User: The target is an MmcQ/YjbR family DNA-binding protein from Pseudomonadota: MTPKQVEAAALALPGAALSIQWGDDRVYKVGGKMFAAMGAGKAPALSFKVGEVAFEMLIEREGVIPAPYLARAKWVQLTTLKAMDAVEIRERLGEAHRLVVEKLPKKLRPA

The starting binder is a nanobody: EVQLVESGGGLVQPGRSLTLSCAASGFTVSDAQMGWYRQAPGKQRELVAAIIGDDTSYADSVKGRFTISRDNAKNSIYLQMNSLRPEDTALYYCAARLGLFAEKEYWGQGTQVTVSS

Modelled complex:
Amino acid sequence: MTPKQVEAAALALPGAALSIQWGDDRVYKVGGKMFAAMGAGKAPALSFKVGEVAFEMLIEREGVIPAPYLARAKWVQLTTLKAMDAVEIRERLGEAHRLVVEKLPKKLRPA
Amino acid sequence: EVQLVESGGGLVQPGRSLTLSCAASGFTVSDAQMGWYRQAPGKQRELVAAIIGDDTSYADSVKGRFTISRDNAKNSIYLQMNSLRPEDTALYYCAARLGLFAEKEYWGQGTQVTVSS
């Protein structure tokens, strides 16, 4: 999956918005809360929120680490987009979005 | 250049409170992953609290007693430590990563907290 394809998939999710933060980091938010983020450049890293069981399984894979400082919130980091195929990246972005939405105040949830 | 300067440590009695401060220069604290680590003698350094954006997290051993906060106007972060216990005795470090995907981690010199009768 290319960085453009990853971004398109993230922004296609209901209520998803891009915020450029921390220099050039591309942060994907719903209801004002991050669900995924991607670095700038040709070969960026990608981080996203996961479930508790998925966290424990995913961090054992090559190219997948606990996201620094965000591991307690159950975020993982793909050190390269090649660490995960396109189908799974799309599924993980959708799941990250769902996990964040379900914890939003009702008034901030997308319709 | 990037600098982190901790202050506020000291000797306190069990059950008392302290506030640690970390003044940052060379970067903006709201643009970083910031945290407090501690290292007790003979133990590994552990992350006790972290703040990034509006999200905070805590080690289980300090949850409910410690609060991390950020003051963007003073370019500083704080650790409010309540109900201190002897096992909280450690050298406390402020740390930063400049961006979500930055590999380099910056550290202060540390401030000693000793909880004893």

Where does it sit?

Expert: It covers a patch of strands and loops. In CDR3, F101 lies among target D25, A37 to G39, A45 to S47 and Q77. Binder D31, I52 and L100 surround target W22, while binder Q33, Y37 and E105 meet target Y69. Numbering is sequential along each chain and follows no antibody scheme.

All structures and outcomes are computed, not measured: shifts in binding reflect how a structure prediction model rates each variant's interface.

User: Call the best design so far the parent. What does R97→Q/L100→G in CDR3 do?

Expert: It ranks lower than the start. In the parent, R97 rests on target P68, while L100 lies against target W22 and makes a backbone hydrogen bond to target D25. The variant cannot be placed reliably, so its contacts are unknown. Losing leucine's bulk may matter, but the two changes cannot be separated.

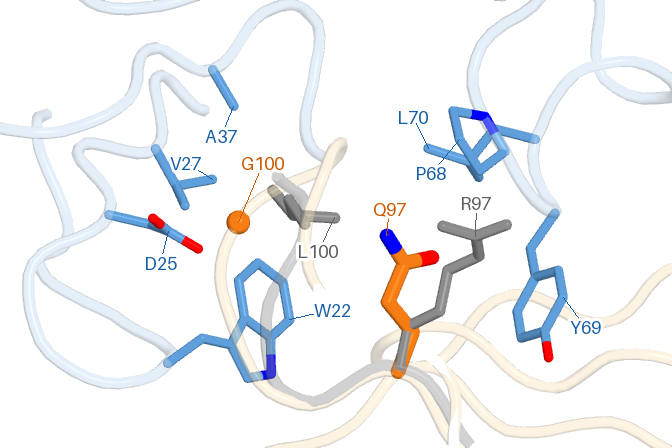
R97→Q/L100→G is laid onto the parent's pose, with old side chains gray, new ones orange and target residues, including W22, D25 and P68, blue. Dashes in these pictures mark polar contacts in a single prediction; some don't hold up in repeat predictions, and the text doesn't count them.

User: And L98→R, in the same loop?

Expert: The modelled interface improves greatly, and this becomes the parent. L98 has no steady target contact, and R98 only grazes target W22. Elsewhere, binder S57 gains packing on target A73, and binder E105 loses its hydrogen bond to target Y69. These contacts do not explain so large a gain.

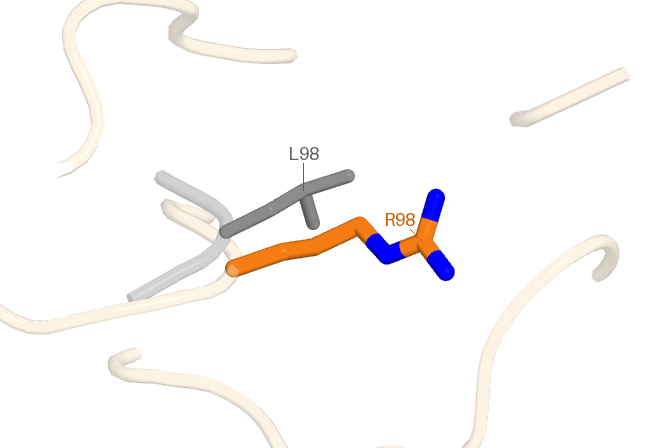
L98→R is shown with no target residue close enough to draw.

User: What about E105→D in CDR3?

Expert: The ranking is essentially unchanged, so the parent stays. E105 hardly reaches target Y69, whereas the shorter aspartate hydrogen bonds to it. An added hydrogen bond need not improve a design.

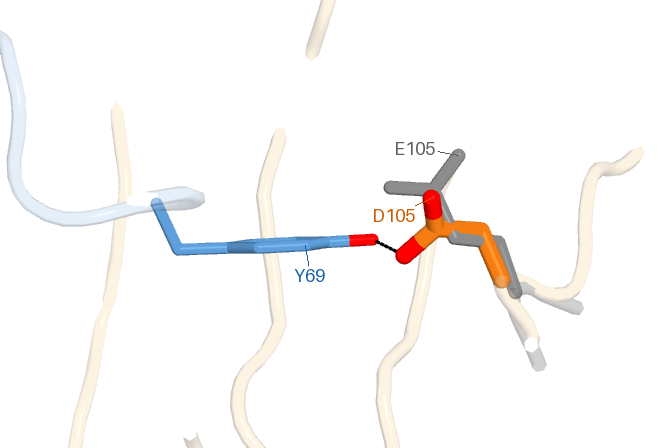
E105→D is shown beside target Y69.

User: How does L100→R/F101→T fare?

Expert: It is predicted to bind much more weakly. The parent's L100 meets target W22, and its F101 ring fits among target A37, M38, S47 and their neighbours. The variant has no dependable pose. Adding a charge and removing a ring plausibly spoils this hydrophobic packing.

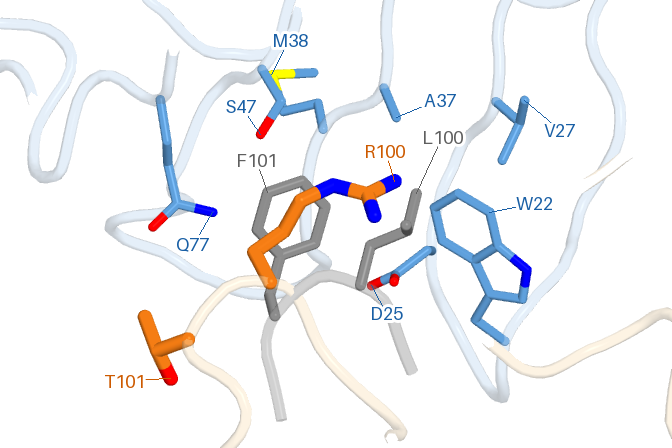
L100→R/F101→T is shown with target W22, D25, M38 and Q77.

User: What happens with M34→Y/A96→F, in CDR1 and CDR3?

Expert: The modelled interface deteriorates sharply. Binder position 34 only brushes target Y69 with either side chain, but A96's backbone hydrogen bond to that tyrosine gives way to a faint touch from F96. Binder S57 loses target R72 and A73, although binder E105 regains its bond to Y69. The added bulk may shift how the nanobody sits.

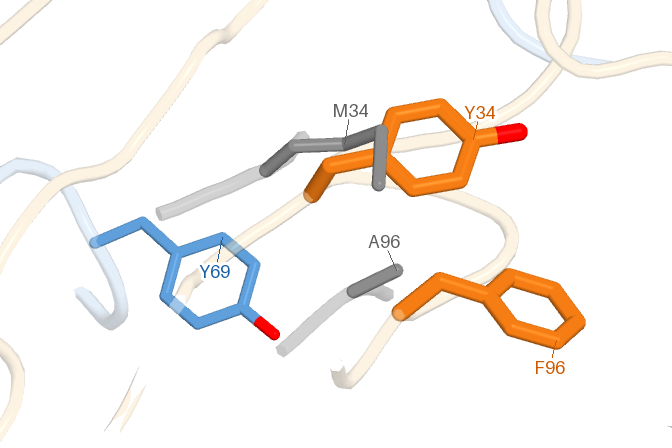
M34→Y/A96→F is shown near target Y69.

User: And S57→Q/Y58→Q in CDR2?

Expert: This trial ranks lower. S57 packs against target R72 and A73; Q57 keeps only A73, adding a hydrogen bond to its backbone. Position 58 stays marginal to R72. The binder framework also loses E46's salt bridge and L47's backbone hydrogen bond to target R72, which may outweigh the new bond.

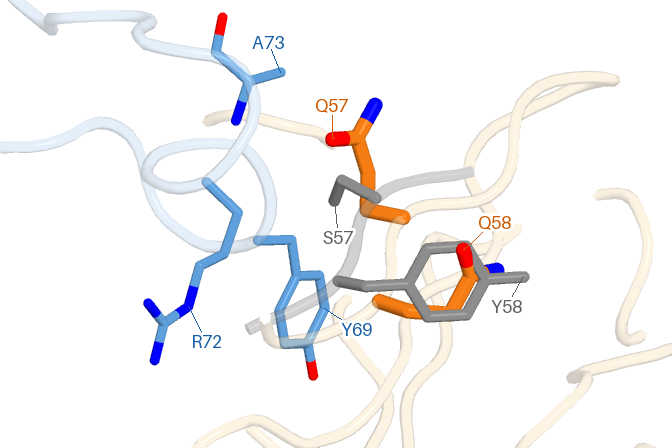
S57→Q/Y58→Q is shown with target Y69, R72 and A73.

User: What does S57→Y/F101→T give?

Expert: Predicted binding is far weaker. Y57 lies against target L70 and A73 instead of R72 and A73, and T101 holds none of phenylalanine's contacts. Binder L100 picks up target M38, A45 and Q77, apparently moving into the vacated space without making up for the ring.

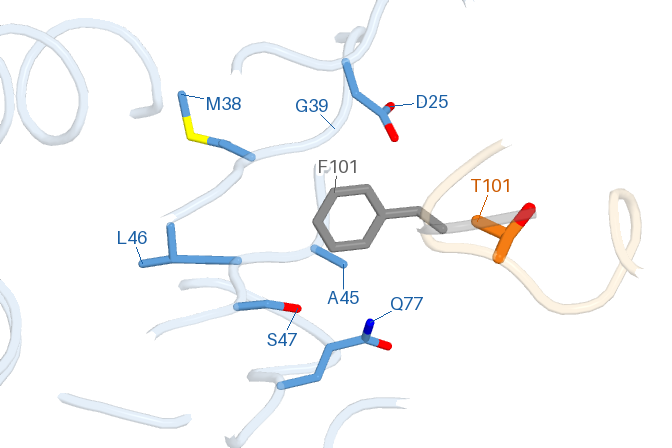
F101→T is shown with target M38, A45, S47 and Q77.

User: How about G53→E/G99→R, in CDR2 and CDR3?

Expert: It ranks higher, and both changes enter the parent. The glycines scarcely contact the target. E53 now forms a salt bridge with target K29, hydrogen bonds to target Q21 and packs against target W22, while R99 pairs with target D24. Each side chain finds an opposite charge, though this trial cannot divide the credit.

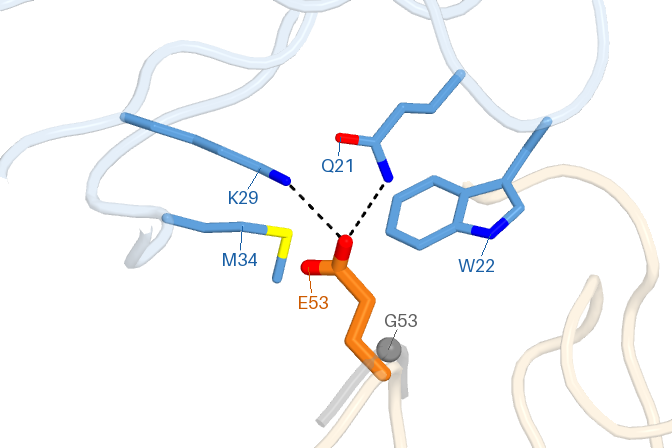
G53→E is shown with target Q21, W22, K29 and M34.

User: What follows from E53→G/R98→L?

Expert: The variant ranks far lower. Glycine gives up the bonds to target Q21 and K29, while position 98 skims target W22 either way. Binder L47 and S57 also lose packing on target R72, and S57 on target A73, so the effect reaches beyond the changed residues.

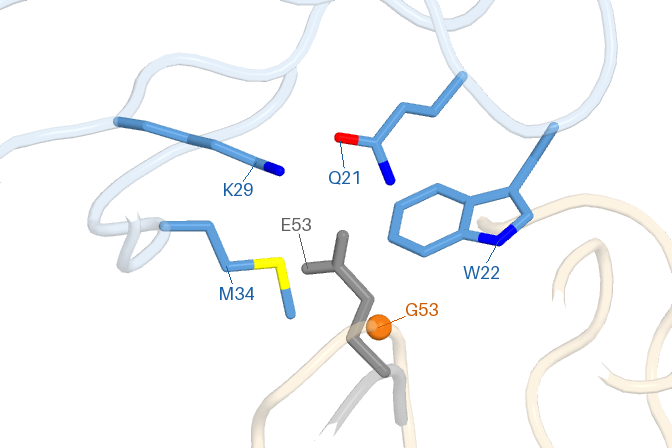
E53→G is shown with target Q21, W22, K29 and M34.

User: And R99→N/F101→W?

Expert: The modelled interface deteriorates greatly. Asparagine lacks the charge that pairs R99 with target D24, and tryptophan may be too large for F101's place beside target A37 and G39. With no reliable pose for the variant, both explanations remain inferences.

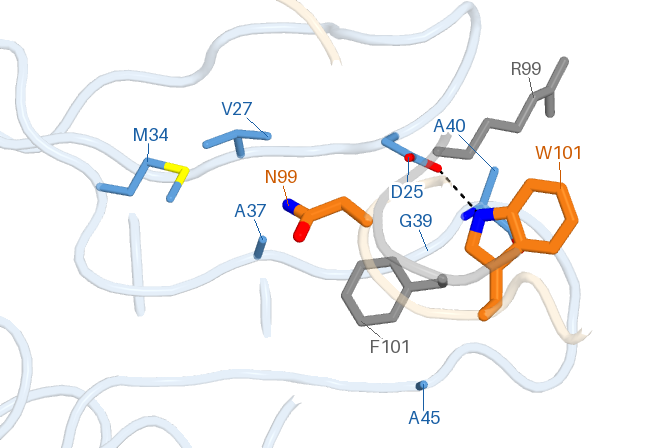
R99→N/F101→W is shown with target D25, A37, G39 and A45.

User: What about R99→E/F101→Y at the same positions?

Expert: It too is predicted to bind far more weakly, and its placement is uncertain. Glutamate would put a like charge where R99 meets target D24, and tyrosine would add a hydroxyl to F101's closely packed site. Either could be responsible.

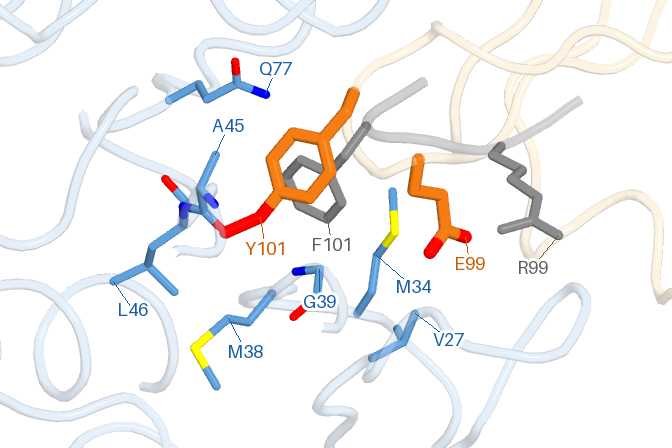
R99→E/F101→Y is shown with target M38, G39, A45 and Q77.

User: What does E53→L do alone?

Expert: It ranks lower. Leucine packs against target W22 and M34, but cannot reproduce glutamate's hydrogen bond to target Q21 or salt bridge to target K29. Hydrophobic contact seems to replace only part of what glutamate supplies.

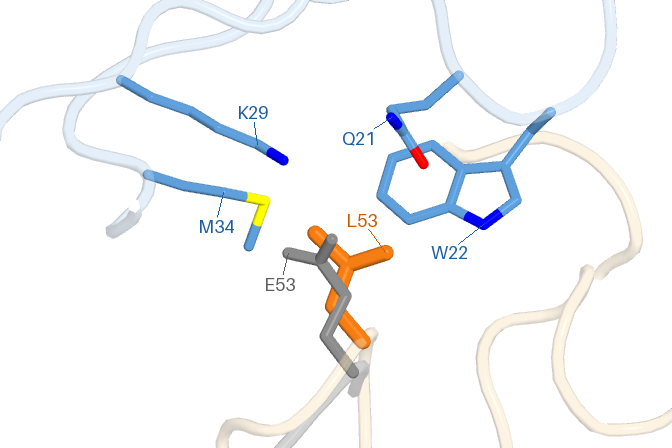
E53→L is shown with target Q21, W22, K29 and M34.

User: And Q33→A/E53→G, in CDR1 and CDR2?

Expert: The modelled interface deteriorates. Q33 touches both target W22 and Y69, while alanine reaches only Y69. G53 loses the polar bonds and barely reaches W22, so both changes thin the packing around that target ring.

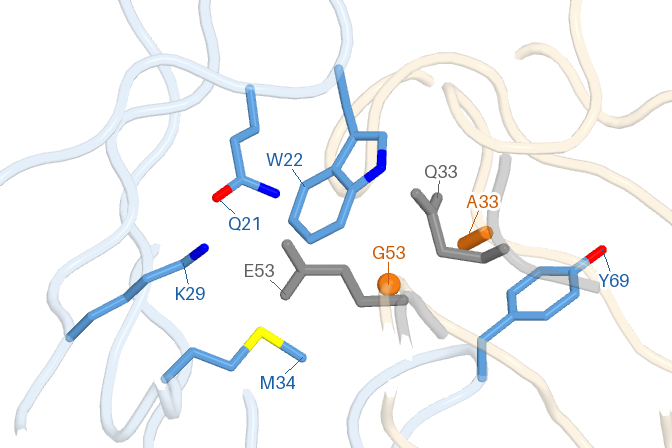
Q33→A/E53→G is shown with target Q21, W22, K29 and Y69.

User: How does Q33→W/E53→T compare with the parent?

Expert: It ranks far lower, and no trustworthy pose emerges. Tryptophan may crowd the space where Q33 meets target W22 and Y69, while threonine has no charge with which to replace E53's salt bridge to target K29.

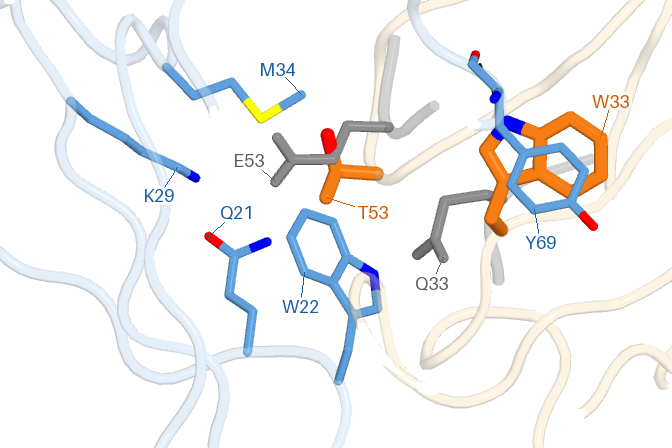
Q33→W/E53→T is shown with target Q21, W22, K29 and Y69.

User: What about E53→G by itself?

Expert: It is predicted to bind much more weakly. The bonds to target Q21 and K29 vanish, along with packing by binder L47 and S57 in the target's R72 and A73 loop. This isolates E53 as important, perhaps for steadying the whole pose. The contacts do not explain why the drop is milder when Q33→A accompanies it.

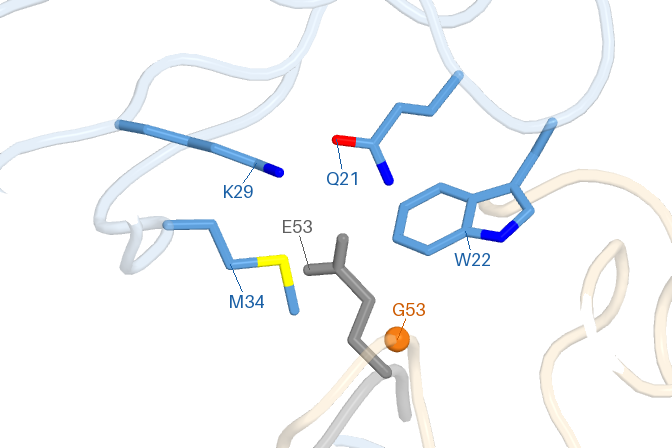
E53→G is shown beside target Q21, W22, K29 and M34.

User: And E53→S/L100→K?

Expert: The modelled interface deteriorates severely, leaving the variant's position unresolved. Serine cannot form E53's salt bridge, and lysine would bring a charge where L100 lies against target W22 and L70. Both changes could contribute.

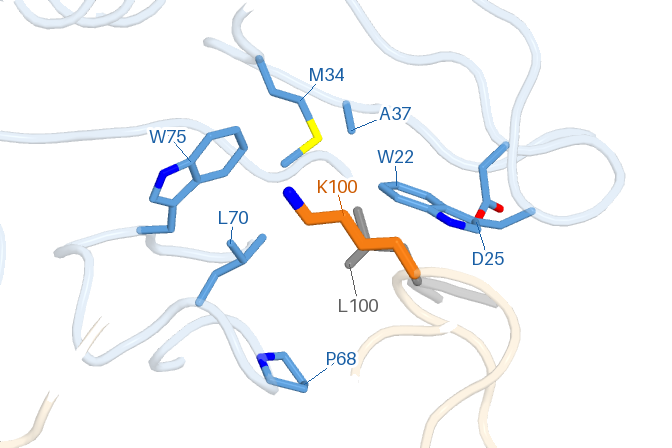
L100→K is laid onto the parent's pose beside target W22, D25 and L70.

User: What does I52→V/E105→D do, in CDR2 and CDR3?

Expert: It is predicted to bind more tightly and becomes the parent. The smaller valine keeps target W22 and L70 but releases target Y69, which D105 now packs against more fully than E105 does. Binder A50 also gains Y69, and binder E53 gains target M34. Trimming may let the surfaces settle closer. E105→D alone is neutral in an earlier parent, but I52→V is never tested alone, so the gain belongs to the pair.

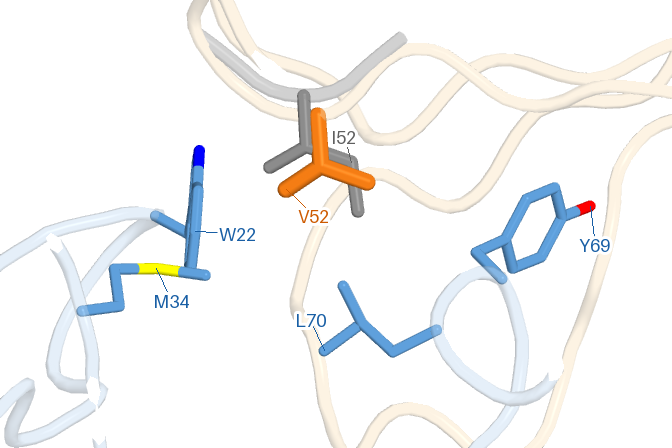
I52→V is shown with target W22, M34, Y69 and L70.

User: How does E53→M fare?

Expert: It ranks below the new parent. Methionine lies against the same target residues, Q21, W22, K29 and M34, and binder V52 gains target Y69, but the hydrogen bond and salt bridge are gone. This suggests that glutamate's chemistry matters beyond filling the space.

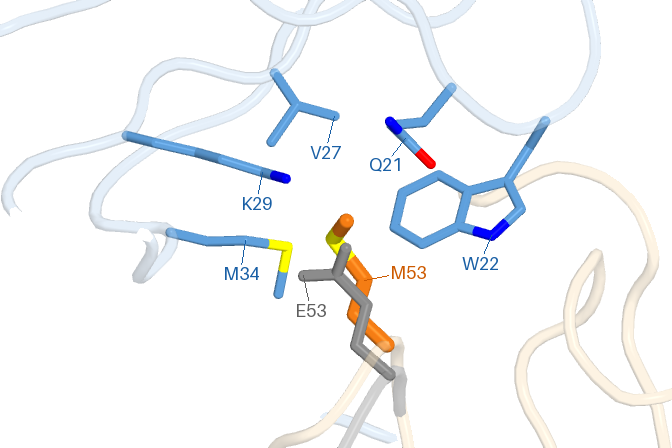
E53→M is shown with target Q21, W22, K29 and M34.

User: And R98→G in CDR3?

Expert: The ranking falls steeply. Both residues only graze target W22, so direct contacts offer no explanation. Since arginine also outranks leucine here, it may support a CDR3 shape or overall charge that neither alternative provides.

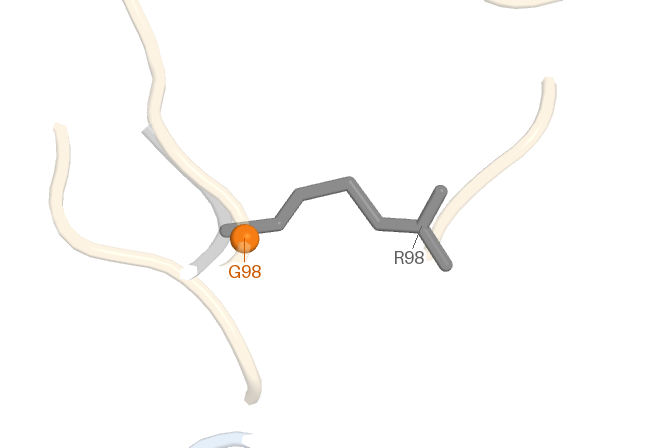
R98→G is shown with no target residue near enough to draw.

User: Which design ranks highest, and what does this target want from a binder?

Expert: The best carries I52→V/G53→E/L98→R/G99→R/E105→D and ranks far above the start, with a confidently predicted interface: EVQLVESGGGLVQPGRSLTLSCAASGFTVSDAQMGWYRQAPGKQRELVAAIVEDDTSYADSVKGRFTISRDNAKNSIYLQMNSLRPEDTALYYCAARRRLFAEKDYWGQGTQVTVSS

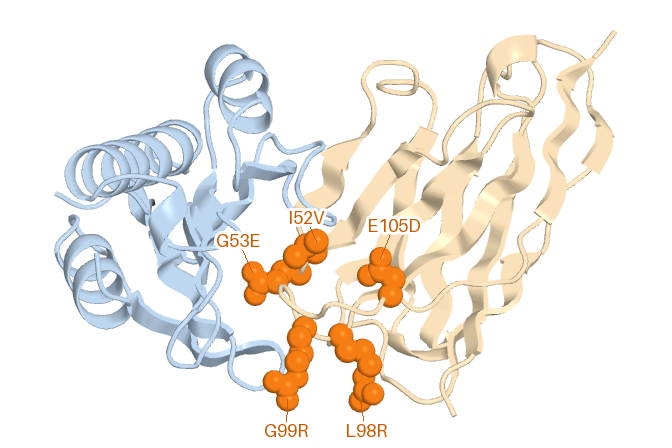
The whole complex shows the target in pale blue, the binder in pale orange and side chains differing from the start as orange spheres.

The predictions favor hydrophobic packing flanked by matched charges. Single changes give the clearest support to two binder residues: glutamate at 53, which bonds to target Q21 and K29, and arginine at 98, whose value the contacts leave unexplained.

In CDR3, they favor leucine at 100 against target W22 and L70, and phenylalanine at 101 among target A37 to G39, A45 to S47 and Q77. Every variant replacing either ranks lower, though each carries a second change. Target Y69 is enclosed by binder Q33, Y37, L47, A50, A95 to R97 and D105, with a compact valine at 52 on neighbouring target L70. Binder R99, D55 and E46 form salt bridges with target D24, K33 and R72, respectively, though none is tested alone.

The predictions disfavor glycine or hydrophobic replacements at 53, and glycine or leucine at 98. On the weaker evidence of paired changes, they also disfavor glycine or a positive charge at 100, a smaller, larger or more polar residue at 101, bulky aromatics at 33, 34 and 96, and changes that loosen the binder's hold on target R72.